# Fitting a helical minibinder to a YmaF family protein

A sheet of β-strands poses a chemical problem: a binder must cover exposed nonpolar side chains while accommodating the backbone groups and charges beside them. Here the target is a YmaF family protein from Eubacteriales, possibly one domain of it, and the binder has 78 residues. All structures and outcomes below are computed, and none has been checked by experiment.

Target sequence: MENKLHSHSFAGKTSNTEDHIHQYSGKTDETSDQIGHIHYIEGSTTLEEGHVHYYRIATSPAIYVNGGHYHVYMGNANFAKNHVQILAGDTSFYKKN

Starting binder: DENREIFKFFIEVLDKLIDGKITPEELEERFKKMYKKLKSKDARYFLSVMGKIIKRLAKEGDKKAMKSLKEFFKSLMQ

Here is the predicted structure of the unmutated complex.
Amino acid sequence: MENKLHSHSFAGKTSNTEDHIHQYSGKTDETSDQIGHIHYIEGSTTLEEGHVHYYRIATSPAIYVNGGHYHVYMGNANFAKNHVQILAGDTSFYKKN
Amino acid sequence: DENREIFKFFIEVLDKLIDGKITPEELEERFKKMYKKLKSKDARYFLSVMGKIIKRLAKEGDKKAMKSLKEFFKSLMQ
């Protein structure tokens, strides 16, 4: 059984809302590679149009492909400057030892 | 409700991909048609981002991953 904690990198651009986008990047929380595990992407976006958005979004369960897995995510960042923006994407691949 | 329509679309194309019942050309045409049908920028963003992931899986031919992604989209509709 796998005991090691792991995380994934993520990066992307938000939806274009109110005629601007933000960029975001980071690493997920750490968890063990158990069947059905999820991660959270969490952080703040780049500063655009005088503001940032904070986010904490659960990923999908692990999507296993040859030799490892990754996750997809979709959700909203927090309300700021009278709007929300959407984050959607996938994480980096975690290679099984 | 454009989000529900997009989830239904993803499930349909994933089913056809898993069953080997769609060509790459037909897949591209279906995505183009769906993109033009959508009205909101947010819906188009969502279609574009998830579409890239689906097309990558189709190119790799990974049926297990496509099934997992399909089940995830189904769970979001409930």
């Amino acid at each position: 059984m796998e005991n090691k904690l792991h995380s994934h990198s993520f990066a992307g651009k938000t939806s274009n809302t109110e005629d601007h986008i933000h960029q975001y990047s980071g690493k997920t929380d750490e968890t063990s590679d158990q069947i059905g595990h999820i991660h959270y992407i969490e952080g703040s976006t780049t500063l655009e149009e005088g503001h940032v958005h904070y986010y904490r979004i659960a990923t999908s369960p692990a999507i296993y492909v040859n030799g490892g897995h990754y996750h997809v995510y979709m959700g909203n960042a927090n309300f700021a400057k009278n709007h929300v923006q959407i984050l959607a994407g996938d994480t980096s691949f975690y290679k099984k030892n | 409700d454009e989000n529900r329509e997009i989830f239904k679309f993803f499930i349909e194309v994933l089913d056809k991909l898993i069953d080997g019942k769609i060509t790459p050309e037909e897949l591209e045409e279906r995505f183009k048609k769906m993109y033009k049908k959508l009205k909101s920028k947010d819906a188009r963003y969502f279609l574009s981002v998830m579409g890239k992931i689906i097309k990558r899986l189709a190119k790799e031919g990974d049926k297990k991953a496509m099934k997992s992604l399909k089940e995830f989209f189904k769970s979001l509709m409930q």

The binder lays helices 3 and 4 across target strands bearing Val72, Met74, Ile86 and Ala88, with Tyr70 and Asp90 nearby. Each variant is compared with the parent sequence, meaning the best design so far.

## Val49 to Trp

The binder's Val49, in helix 3, rests on target Ala88. With tryptophan here, the variant ranks far lower. No reliable binding pose emerges, which suggests that the helix lies too close to the strand to admit an indole ring.

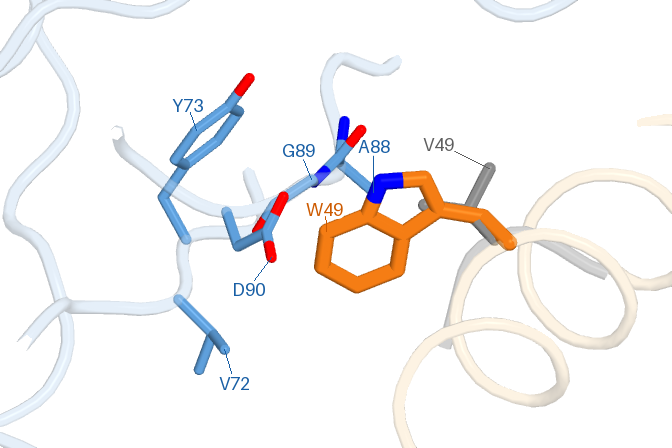
Val49 to Trp, overlaid on the parent's pose near target Ala88 and Gly89, with the old side chain gray, the new one orange and target residues blue. Throughout, dashed lines are the polar contacts of just the one model drawn; a bond that most other predictions lack is treated as absent in the text.

## Leu69 to Gln

Leu69, in helix 4, lies against target Val72. Mutating it to glutamine is predicted to be deleterious. Gln69 still reaches Val72, so the likely cost is chemical: a polar amide is a poorer partner for valine's methyl groups.

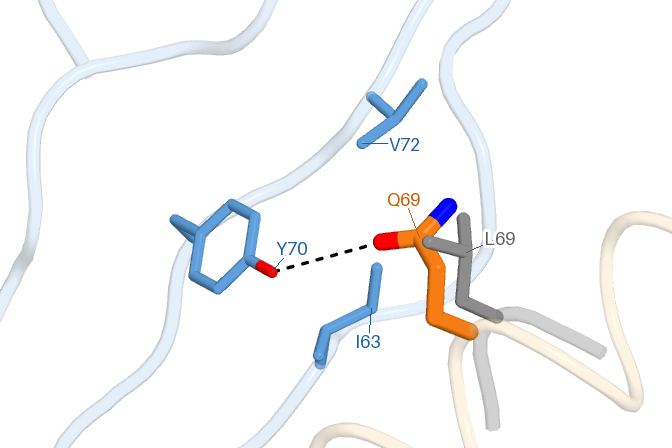
Leu69 to Gln beside target Ile63, Tyr70 and Val72.

## Phe72 to Trp

The binder's Phe72, in helix 4, covers target Ser60, Pro61, Val72 and Met74. The tryptophan variant is superior by the score and becomes the parent sequence. Trp72 keeps those partners and adds Tyr73, so its broader ring probably covers this patch more fully. Binder Met50 also gains contact with target Val72, while Leu69 loses it.

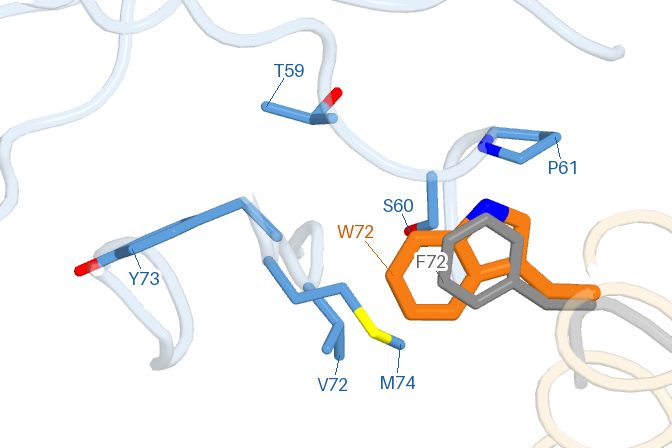
Phe72 to Trp with target Ser60, Pro61, Val72, Tyr73 and Met74.

## Asp62 to Asn

Asp62, in a binder loop, only grazes target Tyr64, Val65 and Asn66. Asparagine is predicted to be neutral, and the parent stays. Asn62 settles against Val65, but neither that contact nor removing the charge appears to matter much.

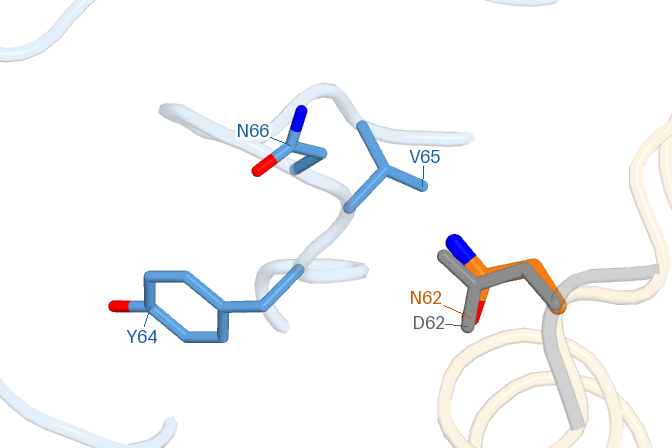
Asp62 to Asn near target Tyr64, Val65 and Asn66.

## Ala65 to Phe

The binder's Ala65, in helix 4, makes only glancing contact with target Ile63, Tyr64 and Val65. Phenylalanine is strongly disfavored by the calculation. The ring meets Tyr64, while binder Phe46 gains target Ile86 and Trp72 gains Thr59. These added contacts do not explain the decline, though the bulk may force a less suitable pose.

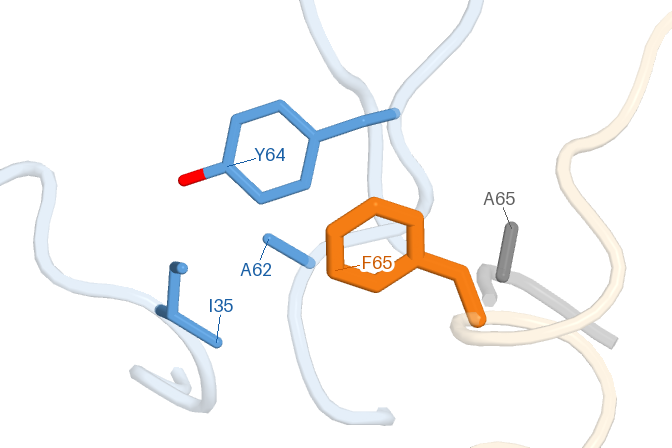
Ala65 to Phe, with the old binder overlaid on the new pose, near target Ile35, Ala62 and Tyr64.

## Leu76 to Lys

Leu76, in helix 4, touches target Met74. Lysine leaves computed binding essentially unchanged and is not kept. Lys76 still touches Met74, plausibly using its hydrocarbon stem in place of leucine. Elsewhere, binder Leu69 replaces Met50 against target Val72, and Asp42 loses its hydrogen bond to target Thr17.

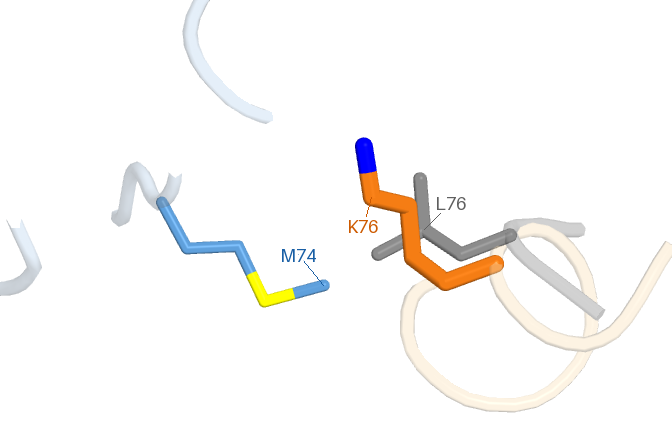
Leu76 to Lys beside target Met74.

## Tyr45 to Asp

Tyr45, in helix 3, hydrogen-bonds to the backbone of target Lys13, Ile86 and Ala88, and nestles against those residues, Thr14 and Ser15. With aspartate, computed binding goes down sharply. The variant has no dependable pose, presumably because a short carboxylate can neither fill the ring's space nor reach the same backbone groups.

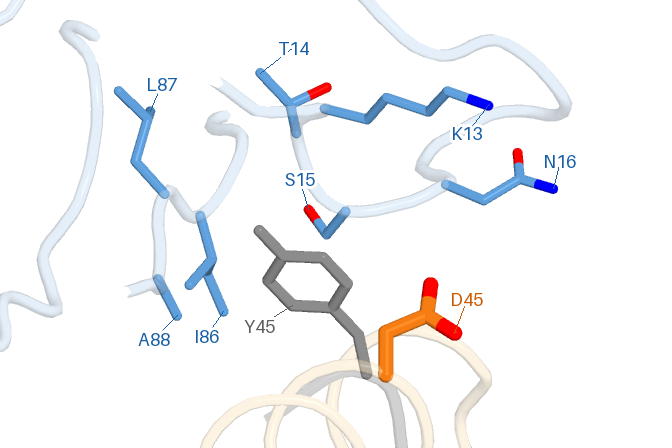
Tyr45 to Asp with target Lys13 to Asn16 and Ile86 to Ala88.

## Leu57 to Lys

Leu57, in helix 3, just brushes target Tyr70. The lysine variant is far inferior by the score. Yet Lys57 contacts Tyr70 and hydrogen-bonds to it, and binder Asp42, Tyr45 and Leu69 gain contacts too. The interface offers no clear explanation; perhaps leucine helps hold the binder's own helices together.

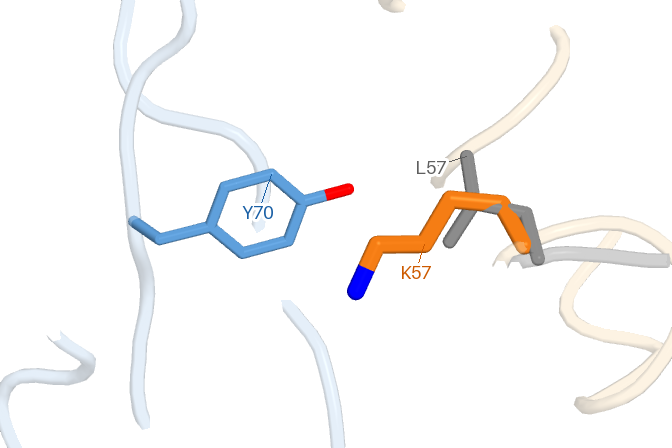
Leu57 to Lys beside target Tyr70.

## Asp42 to Glu

Asp42, in helix 3, hydrogen-bonds to target Thr17 and leans on Ile86. Glutamate ranks about level with the parent, which is retained. Glu42 preserves both interactions, so there seems to be room for an extra methylene but nothing to gain from it.

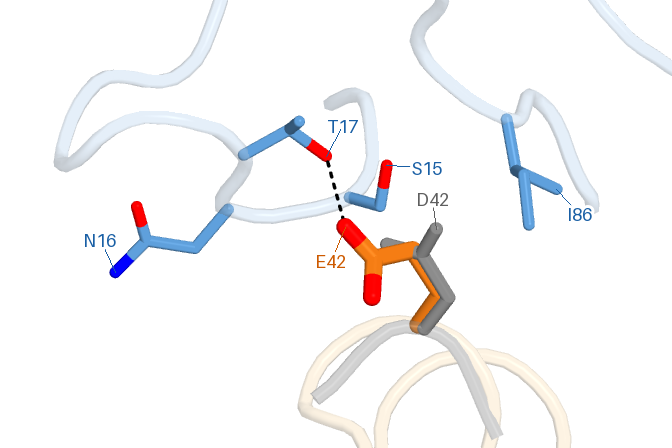
Asp42 to Glu near target Ser15, Asn16, Thr17 and Ile86.

## Leu69 to Asn

In the current parent, Leu69 only skims target Ile63 and Val72. Asparagine is predicted to be strongly deleterious. Asn69 lightly touches these and Tyr70, so contacts alone say little. As with glutamine, an amide probably suits these nonpolar surroundings poorly, and asparagine is also shorter and less inclined to form a helix.

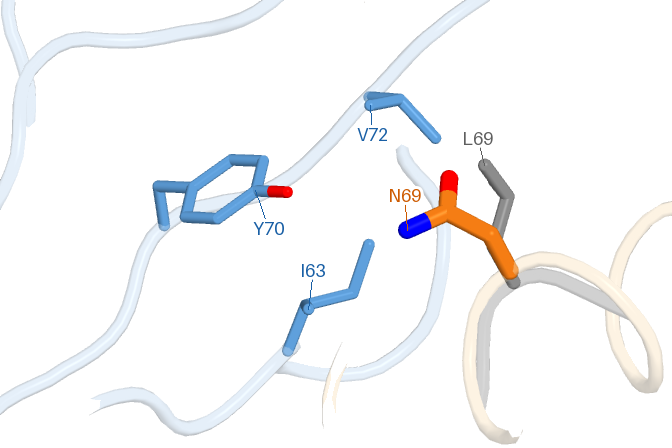
Leu69 to Asn with target Ile63, Tyr70 and Val72.

## Ile53 to Lys

Ile53, in helix 3, sits over target Val72, Gly89 and Asp90. The lysine variant ranks much lower. Lys53 forms a salt bridge with Asp90 and meets Tyr70, but leaves Val72 and Gly89; binder Met50 also shifts from Val72 to Gly89. The new ion pair, at an aspartate that binder Arg56 already serves, apparently cannot repay the lost nonpolar packing.

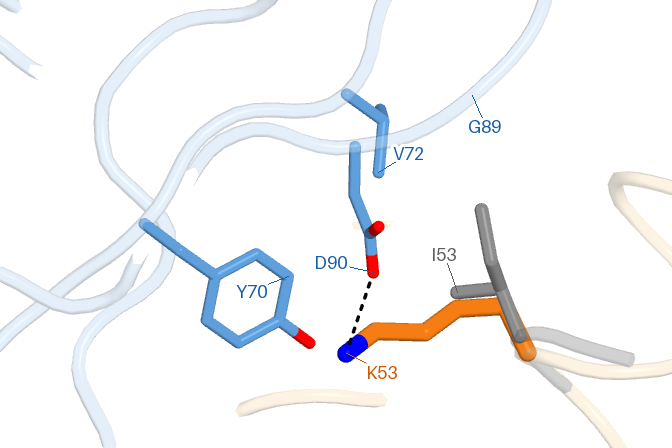
Ile53 to Lys among target Tyr70, Val72, Gly89 and Asp90.

## Asp62 to Tyr

The binder's Asp62 remains in faint contact with target Tyr64, Val65 and Asn66. Tyrosine makes no appreciable difference to the ranking and is not adopted. Its ring lies on Val65, but this peripheral spot may be too exposed to reward a larger side chain.

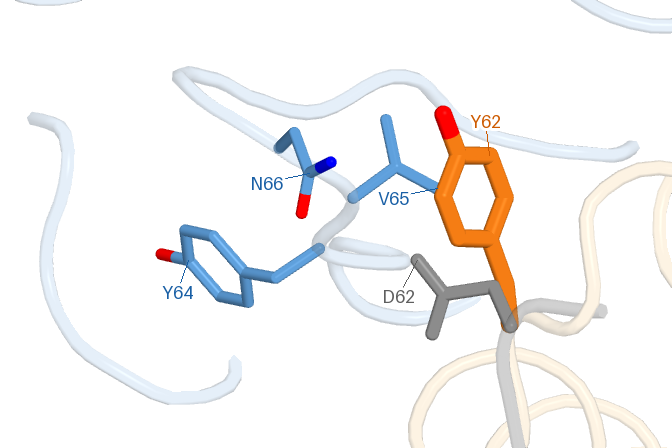
Asp62 to Tyr near target Tyr64, Val65 and Asn66.

## Tyr45 to His

The binder's Tyr45 bridges target Lys13 to Ser15 and the strand carrying Ile86 and Ala88. Histidine is disfavored by the calculation. His45 retains packing on Thr14 and Ser15 but none of the backbone hydrogen bonds, and a new bond from binder Asp42 to Ser15 does not compensate. The smaller ring probably cannot span the gap.

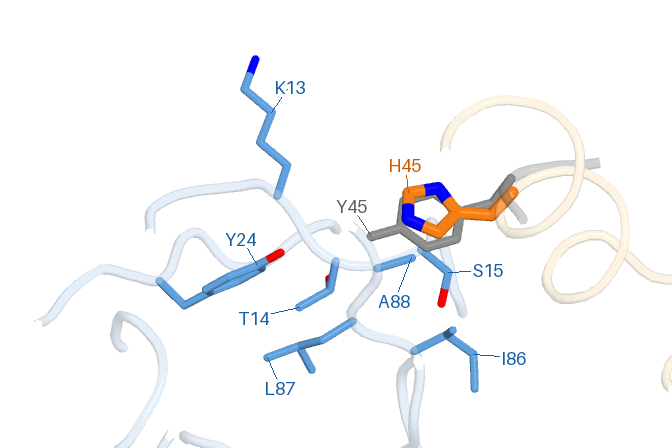
Tyr45 to His with target Lys13 to Ser15, Tyr24 and Ile86 to Ala88.

## Met50 to Phe

Met50, in helix 3, contacts target Val72, Met74 and Ala88. With phenylalanine, computed binding goes up, and this variant, which also carries Trp72, becomes the parent sequence.

Phe50 keeps Met74 and Ala88 but not Val72. Around it, binder Phe46 gains Ile86 and Ala88, and Leu69 regains Val72. Binder Asp42, Ile53 and Trp72 lose their contacts with Thr17, Val72 and Pro61, respectively. The rigid ring may organize a tighter nonpolar cluster that outweighs those losses.

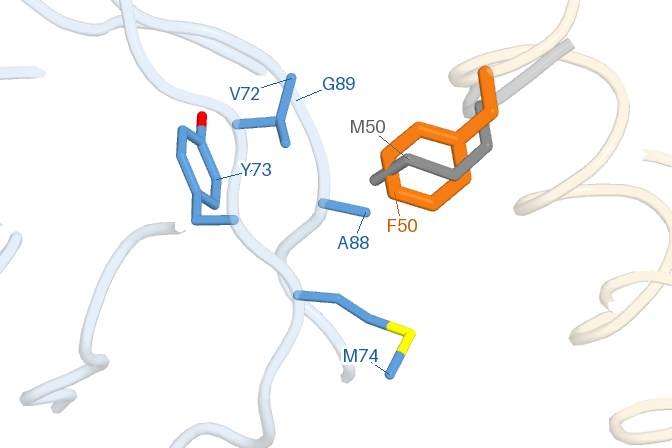
Met50 to Phe with target Val72, Tyr73, Met74, Ala88 and Gly89.

## Asp62 to Gln

In the new parent, the binder's Asp62 rests on target Val65. Glutamine is predicted to be neutral, so aspartate remains. Gln62 makes the same contact, and like asparagine and tyrosine it points to a loop position with little chemical preference.

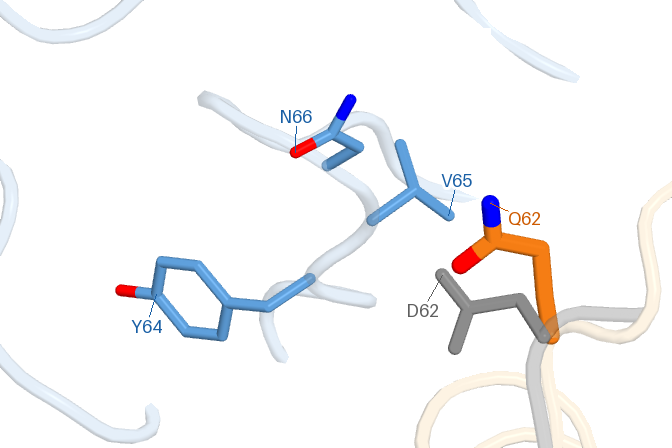
Asp62 to Gln near target Tyr64, Val65 and Asn66.

## Tyr45 to Trp

The binder's Tyr45 still hydrogen-bonds to the backbone of target Lys13, Ile86 and Ala88. The tryptophan variant is inferior by the score. Trp45 packs broadly on Thr14, Ser15, Ile86, Leu87 and Ala88, yet forms none of those bonds, and binder Asp62 and Ser68 lose touch with target Val65 and Ile63. Taken with aspartate and histidine, this suggests that the site needs both a ring and a well-placed hydroxyl.

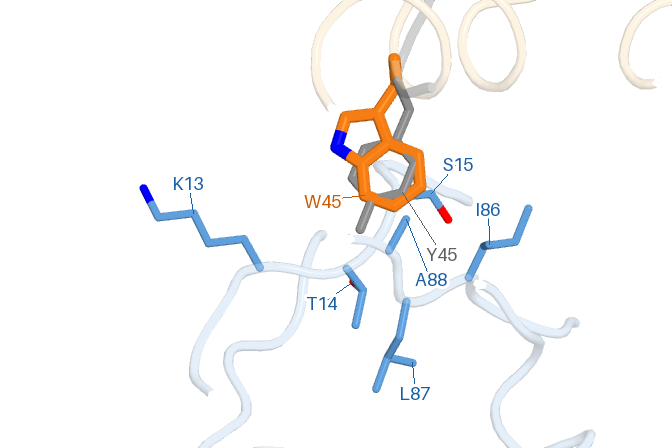
Tyr45 to Trp with target Lys13 to Ser15 and Ile86 to Ala88.

## Lys41 to Arg

Lys41, in helix 3, forms a salt bridge with target Asp19. Arginine ranks about the same and is not carried forward. Arg41 keeps the bridge, so either positive group seems adequate.

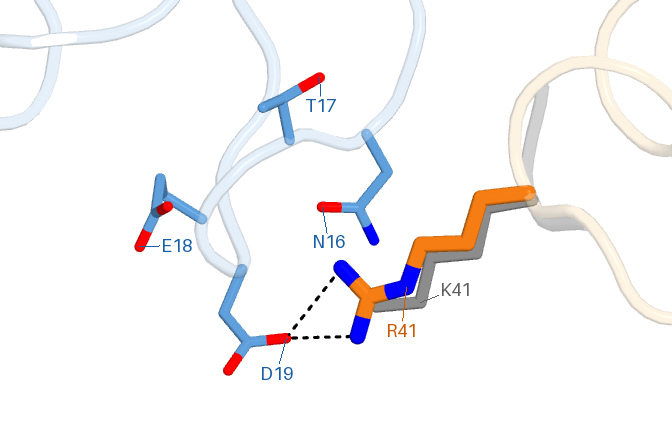
Lys41 to Arg near target Asn16, Thr17, Glu18 and Asp19.

## What this target wants from a binder

The best design combines Phe72 to Trp with Met50 to Phe. It ranks far higher than the start, and its interface is predicted with confidence.

Final binder: DENREIFKFFIEVLDKLIDGKITPEELEERFKKMYKKLKSKDARYFLSVFGKIIKRLAKEGDKKAMKSLKEWFKSLMQ

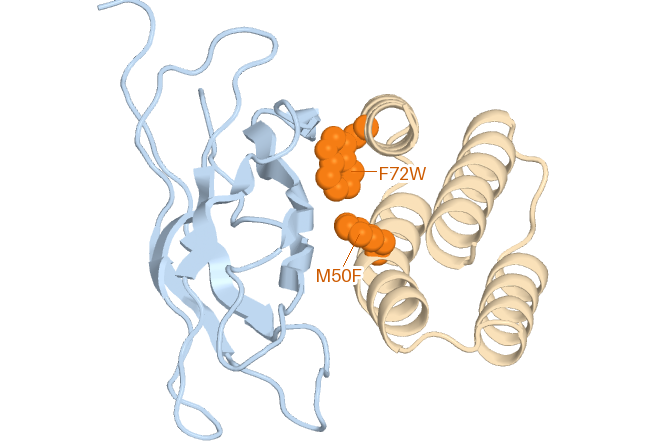
The whole final complex, with the target pale blue, the binder pale orange and the side chains that differ from the start as orange spheres.

The predictions favor aromatic coverage of the target's nonpolar strand surface, with binder Phe50 and Trp72 joining Phe7 and Phe46 around target Met74. They also favor tyrosine at binder position 45, where it combines packing with hydrogen bonds to the target backbone that no tested substitute reproduces.

Nearby, the calculation prefers compact side chains at binder positions 49 and 65, and nonpolar ones at 53, 57 and 69. Salt bridges from binder Lys41 to target Asp19 and from Arg56 to Asp90 flank the interface, although their contributions are not isolated. Binder positions 41, 42, 62 and 76 tolerate the mutations tried without predicted benefit.

The changes to avoid, by these predictions, are large rings at binder positions 49 and 65, lysine at 53 and 57, amides at 69, and replacement of Tyr45. An added hydrogen bond or salt bridge does not by itself raise computed binding, particularly when it costs a nonpolar side chain.